How does a binder hold on to a surface where greasy side chains sit right beside charged ones? Covering the nonpolar groups is favorable, but stripping water from the neighboring lysines, arginines and carboxylates is costly unless they find new partners. That is the problem facing a nanobody at this site on an acyl-CoA thioesterase from Pseudomonadota. Every structure here is computed, and every effect on binding is a prediction rather than a measurement.

The target sequence, which may be one domain of the protein: MKTHIHRLHVEWGDADPARIVFYPRYFAWFDAGTRHLWESVGIDMRTIFDQHGVVGIPIAEANAKFLSPSKFGDVIEIHSSIPEWGEKHFLVTHKVFNAGVQAVEGYERRVWAAERPDKPGRLKALPVPDEIRKLFE

The starting nanobody: EVQLVESGGGLVQAGGSLRLFCAASGFTVSDAWMAWLRQAPGKRREWVALIRANRPPVYAKSVKDRFTISRDNAKNTVSLQMNSLKPEDTAIYFCAKIDDDDYGDDDSWGQGTQVTVSS

Folding the sequences together gives this model.
Amino acid sequence: MKTHIHRLHVEWGDADPARIVFYPRYFAWFDAGTRHLWESVGIDMRTIFDQHGVVGIPIAEANAKFLSPSKFGDVIEIHSSIPEWGEKHFLVTHKVFNAGVQAVEGYERRVWAAERPDKPGRLKALPVPDEIRKLFE
Amino acid sequence: EVQLVESGGGLVQAGGSLRLFCAASGFTVSDAWMAWLRQAPGKRREWVALIRANRPPVYAKSVKDRFTISRDNAKNTVSLQMNSLKPEDTAIYFCAKIDDDDYGDDDSWGQGTQVTVSS
């Protein structure tokens, strides 16, 4: 199982009025972590979806558990992996570490999805190609 | 009731050809996204080909340029022409109707038809 670590600095604009990370930022970081994980196994995110006749890997479900806060100036690590594959979807898990302590855990259920030509703006889940899934094994 | 019945499987020599058919009832194939999948012994079921309205068909890398998916709207059937067959193509082949719900996971498929490619 492939794992990727995305390291980032918490910036001034990432904090809310309580001076801790504004919680939606973690979901943006999960999304970036997923992209870095995919790129780390050799996927070109600019071209891969068109090559397979899909538009991308949109979110069907996302969840986070916030165990301890992080603040401006902290360096955090997003550890991302894909422990579960369905036929049309997969589960990306994320663990956020701050100074070696796990501060957040979460997941994204993502769908291999194509645009519906009969219903503009709508998407349809399709089977994940084996050649994609095998890159993460 | 949605029903899919695969046929046309059999034993064929490597390098040979075979054509699979999928008879559909309970829905119109031209209105649906239709796929062929296959499962070899001891392996996961894998996607093979997809046909959808107003787009070119899409193929798994392992079968591209050897397999052709098509449909016959008058007979309400989908077919898979398999050329240049290899022993690695040995599997049970399933026809599937992809769930109409955007992110639905409730695809319909038939019982499958066995394809065996001997060397």

Residues are numbered sequentially along each chain, without an antibody numbering scheme. Each variant is made from the running best and compared with it.

The first variant is p.Val58Ile, in CDR2, and the modelled interaction gets stronger. The binder's Val58 only grazes the target's His52, whereas isoleucine, larger by one carbon, rests against the target's Gly53. Glycine leaves its backbone accessible, so a little extra reach plausibly improves the fit. Elsewhere, binder Asp100 gains a backbone hydrogen bond to target Lys124, and binder Arg44 loses its bond to the backbone of target Trp85. Ile58 is carried forward.

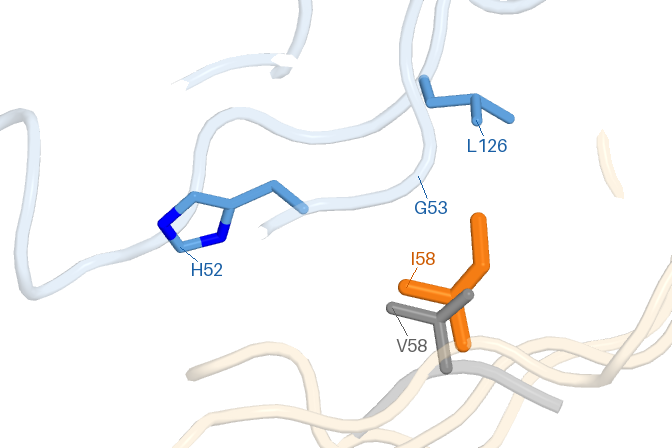
The p.Val58Ile site, with the old side chain in gray, the new one in orange, and target residues His52, Gly53 and Leu126 in blue. Each close-up shows one of several predicted models, with close polar atoms joined by dashes; the text follows the consensus of the predictions, so the two can differ.

With p.Tyr103Ile, in CDR3, the predicted interaction weakens. The tyrosine lies on a nonpolar patch formed by the target's Ala60, Val111 and Leu123. The isoleucine variant cannot be placed reliably, so its contacts are unknown, but a short branched side chain may be a poor substitute for a broad ring. Tyr103 stays.

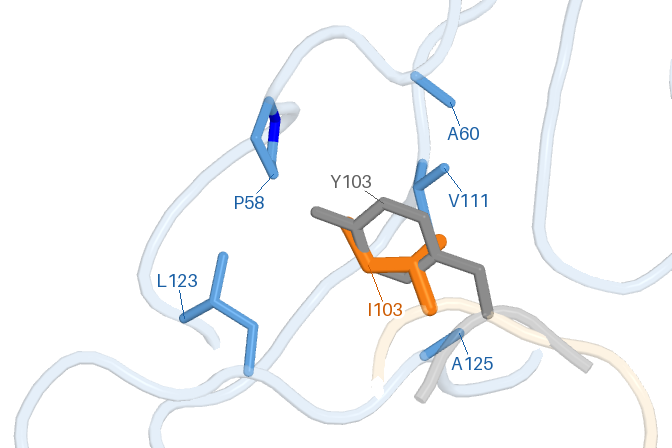
The p.Tyr103Ile site, with target residues Pro58, Ala60, Val111, Leu123 and Ala125.

In CDR2, p.Arg52Met makes the modelled interaction much stronger. The binder's Arg52 donates a hydrogen bond to the backbone of target Gly53, while methionine merely brushes target Pro117. That hardly explains so large a gain, but the surroundings shift too. Binder Arg55 takes over the bond to Gly53, giving up a salt bridge with target Glu115, and binder Asp101 gains a backbone hydrogen bond to target Lys124. Some packing by the binder's Trp33 and Ile98 is lost. One reading is that removing one of two nearby arginines eases crowding and repulsion, letting the other settle. This variant becomes the running best.

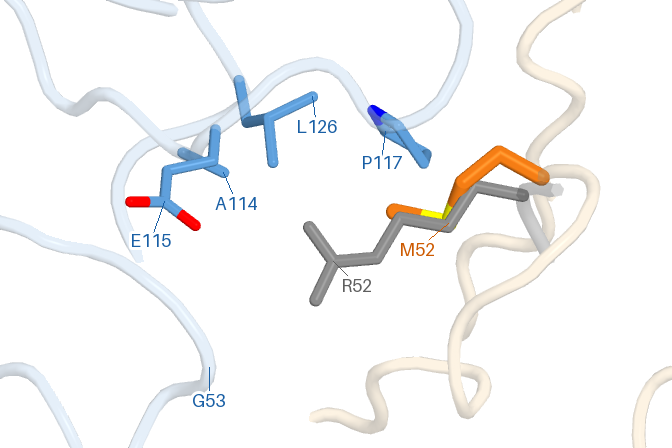
The p.Arg52Met site, with target residues Gly53, Ala114, Glu115, Pro117 and Leu126.

Next comes p.Asp99Ser, in CDR3, which leaves the computed interaction far weaker. Either residue hydrogen-bonds through its backbone to the target's Lys124, so the direct contact does not explain the drop. Binder Asp101 loses its own backbone bond to that lysine, while binder Trp33 regains contact with target Ala114. The carboxylate may help shape the loop or complement the positive charge nearby. Asp99 is retained.

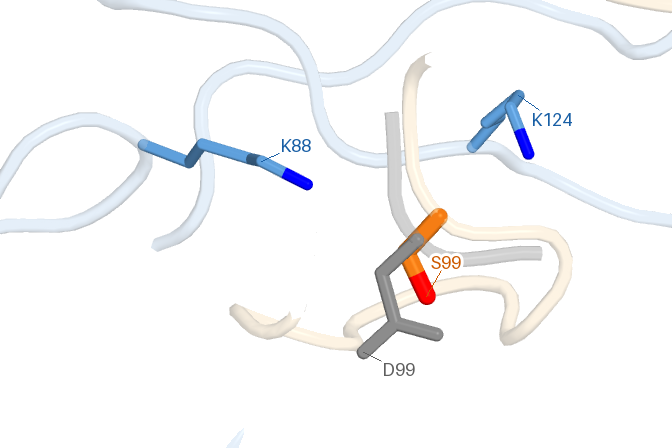
The p.Asp99Ser site, with target residues Lys88 and Lys124.

Exchanging aromatic rings in CDR1 with p.Trp33Tyr sharply weakens the modelled interaction. Tryptophan spans the target's Pro117, Lys124 and Leu126, and tyrosine keeps only Lys124. More distant contacts also go, including the backbone hydrogen bond from binder Lys61 to target Glu131, although binder Arg44 recovers its bond to target Trp85. The smaller ring seems unable to bridge the proline and leucine, and the running best keeps Trp33.

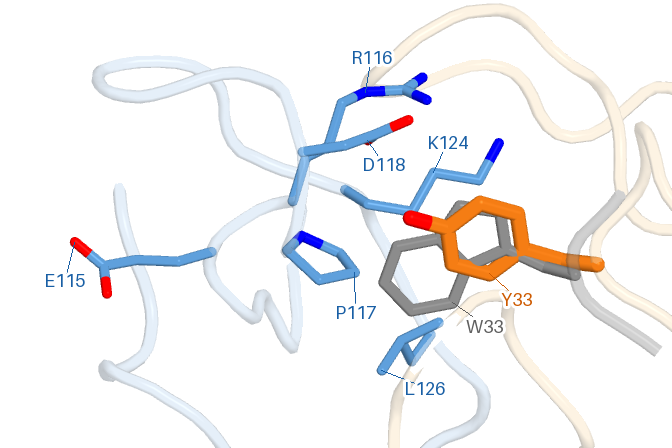
The p.Trp33Tyr site, with target residues including Pro117, Asp118, Lys124 and Leu126.

The CDR3 mutation p.Asp102Ile gives a much weaker predicted interaction. The aspartate forms salt bridges with the target's Arg116 and Arg122, leans on its Leu123, and pairs backbone to backbone with its Ala125. No dependable arrangement emerges for the isoleucine variant. A likely cause is that a hydrocarbon offers those arginines nothing in place of the negative charge. Asp102 remains.

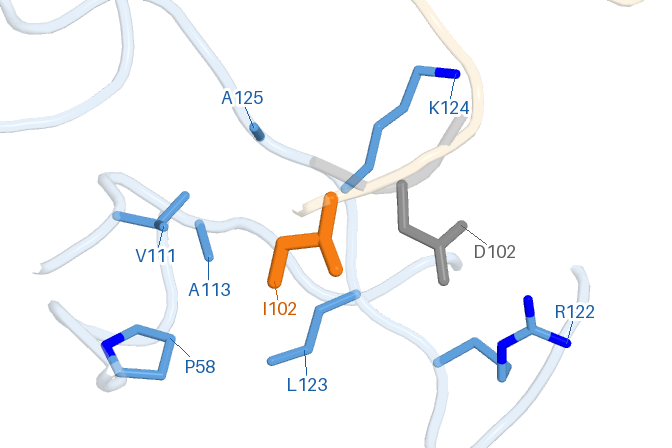
The p.Asp102Ile site, with target residues including Arg122, Leu123, Lys124 and Ala125.

Under p.Arg55Lys, in CDR2, the modelled interaction falls off steeply. Arginine hydrogen-bonds to the backbone of target Gly53 and lies against target Pro117, but lysine finds no lasting contact. Positive charge alone is apparently insufficient. The flat guanidinium group can donate hydrogen bonds in directions, and at a reach, that lysine's amine may not match. The mutation is dropped.

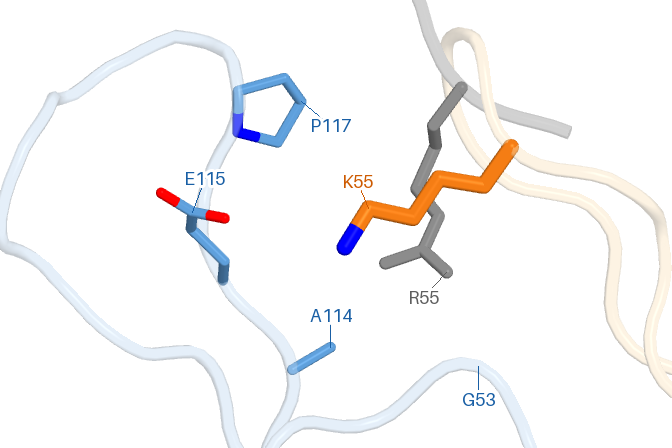
The p.Arg55Lys site, with target residues Gly53, Ala114, Glu115 and Pro117.

In the same loop, p.Ala53Leu makes the computed interaction weaker. The binder's alanine sits at the fringe of target Pro117, and leucine extends to target Asp118. Pressing a nonpolar group against a carboxylate can displace water without replacing its hydrogen bonds, which may be why the added contact does not pay. The binder keeps Ala53.

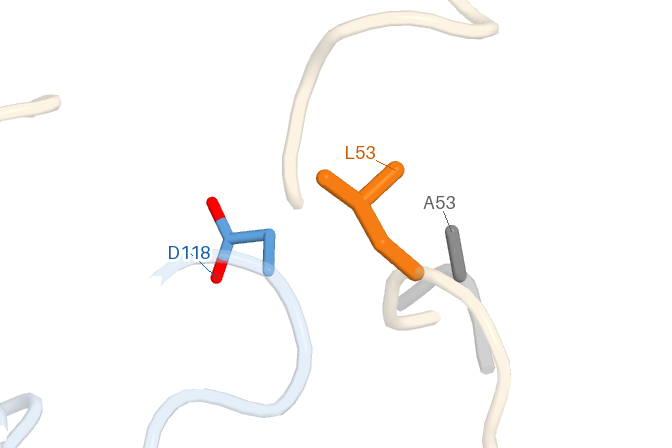
The p.Ala53Leu site, with target residue Asp118.

Back in CDR3, p.Tyr103Trp strengthens the modelled interaction. Tyrosine covers the target's Ala60, Val111, Leu123 and Ala125. Tryptophan lets go of Ala60, holds the rest and adds the target's Ala113 and Lys124, while neighboring binder Asp102 gains a backbone hydrogen bond to Lys124. The larger ring probably covers these mostly nonpolar strands more fully, which also fits the setback with isoleucine. Trp103 joins Ile58 and Met52 in the running best.

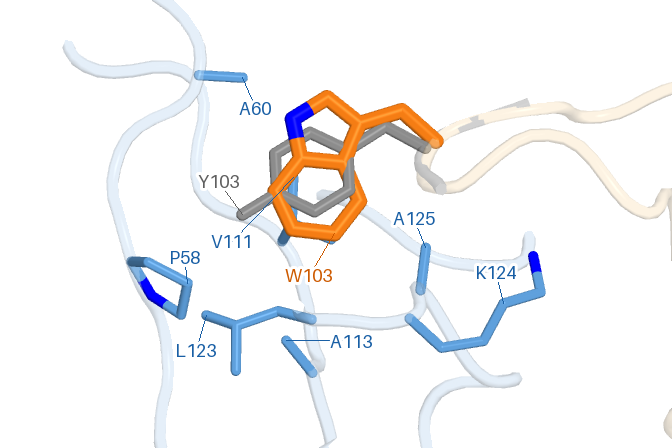
The p.Tyr103Trp site, with target residues including Ala60, Val111, Ala113, Leu123, Lys124 and Ala125.

On this new background, p.Asp99Ser is tried again, and the predicted interaction is once more far weaker. The backbone bond to target Lys124 survives, but packing is redistributed. The binder's Ile58, Ile98 and Asp102 gain contacts, while its Leu50 leaves target Pro127 and its Met52 leaves target Pro117 and Asp118. A similar result on both backgrounds suggests an indirect role for the aspartate side chain, which stays.

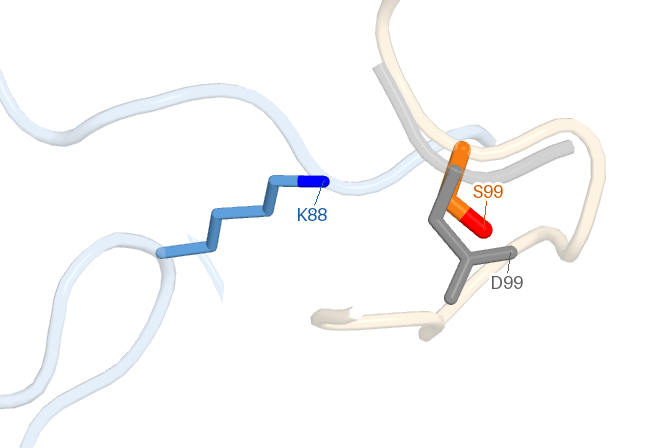
The p.Asp99Ser site, with target residue Lys88.

One position earlier in CDR3, p.Ile98Asp greatly weakens the modelled interaction. The isoleucine makes only glancing contact with the target's Lys88 and the stretch from Lys124 to Pro127. An acid might seem suited to those lysines, yet the variant has no trustworthy placement on the target. Perhaps isoleucine fills a sheltered space that supports the loop, where a charge would be costly to bury. Ile98 is kept.

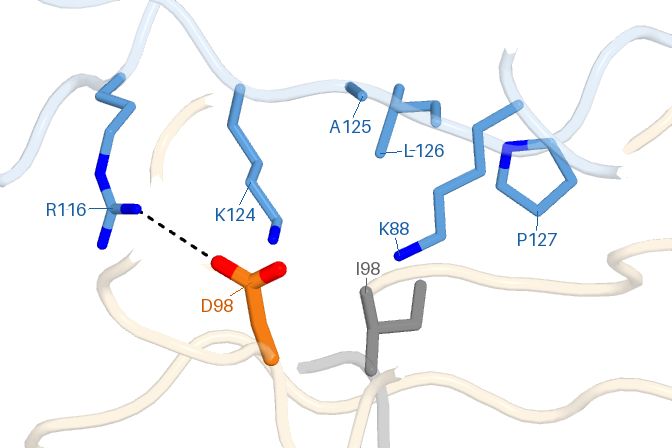
The p.Ile98Asp site, with target residues Lys88, Arg116 and Lys124 through Pro127.

Returning to CDR1 with p.Trp33Tyr, now alongside Trp103, gives a much weaker computed interaction. This time the tyrosine hydroxyl finds a hydrogen bond with target Asp118, and the ring still meets target Lys124. Tryptophan's contacts with the target's Pro117 and Leu126 vanish again, along with some packing by the binder's Leu50 and Met52. The new polar bond evidently does not repay the lost nonpolar coverage, so Trp33 remains.

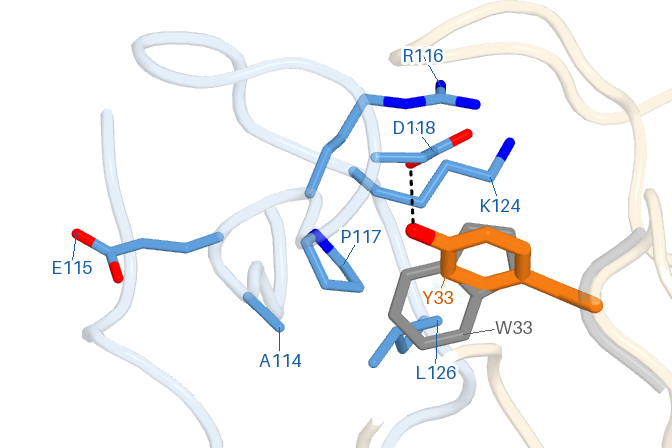
The p.Trp33Tyr site, with target residues Ala114 through Asp118, Lys124 and Leu126.

With p.Asp106Tyr, in CDR3, the modelled interaction becomes far weaker. The aspartate has no persistent partner on the target, and the variant's position is too uncertain to interpret, so contacts cannot explain this result. A change in loop shape or the loss of negative charge could be responsible. The running best is unchanged.

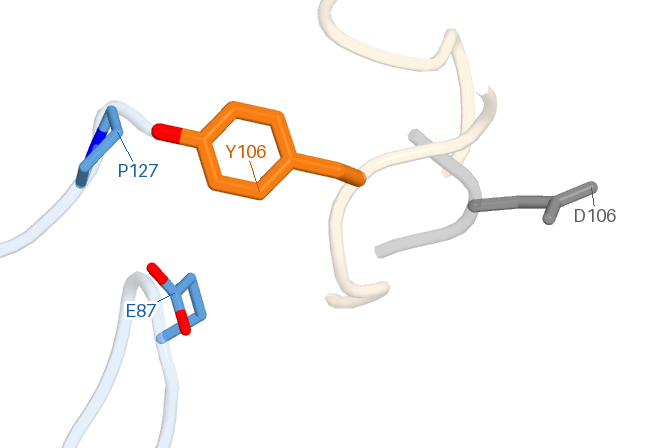
The p.Asp106Tyr variant laid onto the earlier design's pose, with target residues Glu87 and Pro127.

The CDR3 mutation p.Trp103Thr brings a large drop in predicted interaction strength. Of the patch beneath the tryptophan, threonine reaches only target Val111. The binder's Trp33 and Ile98 pick up contacts, but others disappear, including a hydrogen bond from its framework Trp47 to target Glu87. Threonine, like isoleucine, is short and branched, and both results point to a need for a wide aromatic face. Trp103 holds its place.

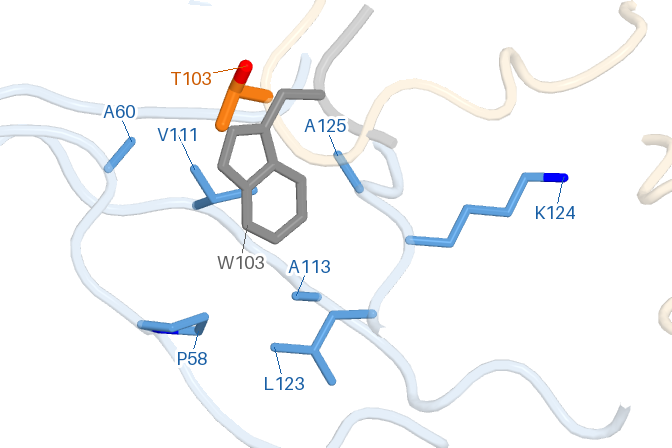
The p.Trp103Thr site, with target residues including Val111, Ala113, Leu123, Lys124 and Ala125.

Further along the loop, p.Asp105Gln weakens the modelled interaction. Aspartate hydrogen-bonds to the target's His89, whereas glutamine lies against that histidine and target Lys88 without the bond. Changes elsewhere are mixed: binder Trp47, for example, gains contact with target Pro129 but loses its bond to target Glu87. A short, charged acceptor seems to suit this histidine and lysine better than a longer neutral amide. Asp105 stays.

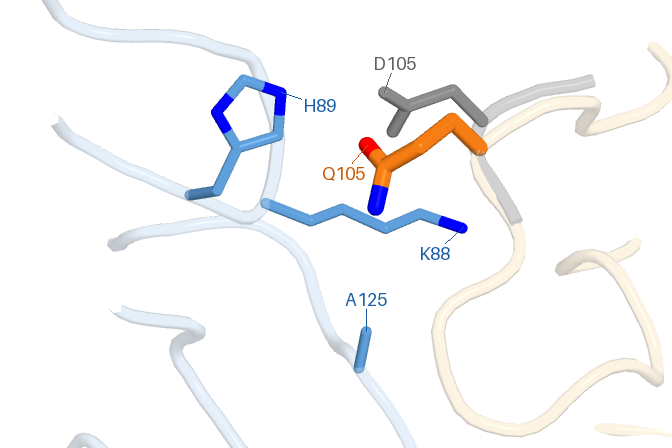
The p.Asp105Gln site, with target residues Lys88, His89 and Ala125.

In CDR2, p.Arg55Gly leaves the computed interaction much weaker. Glycine loses arginine's hydrogen bond to the backbone of target Gly53 and scarcely reaches target Pro117. In CDR3, the backbone bond of binder Asp100 switches from target Arg116 to Lys124, and binder Asp102 loses its bond to that lysine. Together with p.Arg55Lys, this suggests that arginine's particular reach and shape help seat the binder. Arg55 is retained.

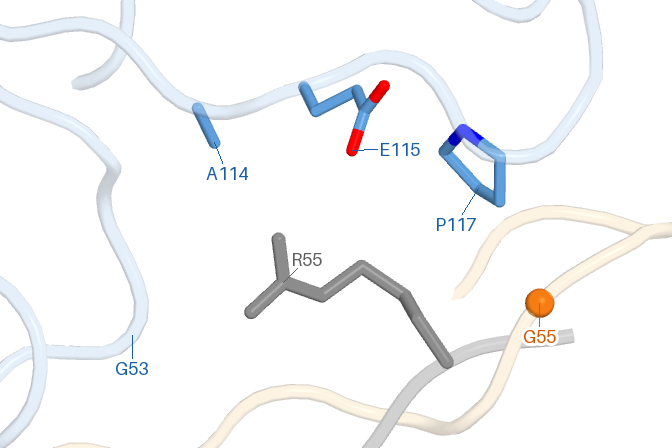
The p.Arg55Gly site, with target residues Gly53, Ala114, Glu115 and Pro117.

The best design overall is p.Arg52Met + p.Val58Ile + p.Tyr103Trp. Its modelled interaction is much stronger than that of the starting nanobody, and its interface is predicted with moderate confidence.

Its sequence: EVQLVESGGGLVQAGGSLRLFCAASGFTVSDAWMAWLRQAPGKRREWVALIMANRPPIYAKSVKDRFTISRDNAKNTVSLQMNSLKPEDTAIYFCAKIDDDDWGDDDSWGQGTQVTVSS

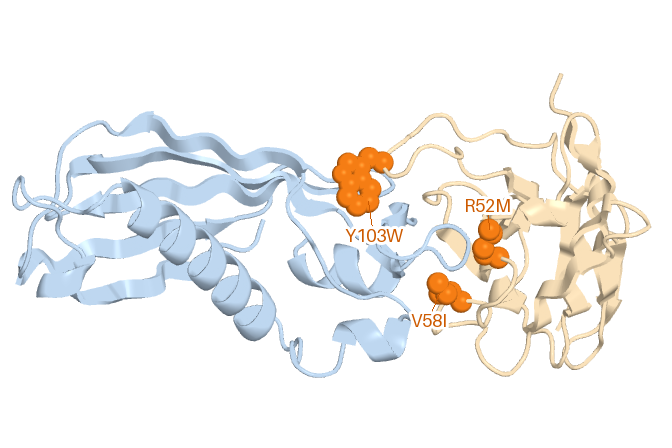
The whole final complex, with the target in pale blue, the binder in pale orange, and the side chains that differ from the start as orange spheres.

Against this target, the predictions favor broad rings on the nonpolar patches and acids near the basic residues. Tryptophan does best of the residues tried at binder position 103, over the target's Val111, Ala113 and Leu123 to Ala125, and it beats tyrosine at position 33, across the target's Pro117, Lys124 and Leu126. In CDR3, binder Asp102 pairs with target Arg116 and Arg122, and binder Asp105 with target His89. Binder Asp107 forms a salt bridge with target Lys88, though no variant tests it. The loop's backbone bonds to target Lys124 and Ala125, and the binder's Ile98, Asp99 and Asp106 appear to matter more than their side-chain contacts suggest.

In CDR2, the predictions favor arginine at 55 to reach the backbone of target Gly53, with methionine over arginine at 52, isoleucine over valine at 58, and small alanine over leucine at 53. They argue against shrinking the aromatic rings, removing the tested CDR3 acids, putting an acid at 98, pushing a greasy side chain from 53 onto target Asp118, or treating lysine as a stand-in for arginine at 55.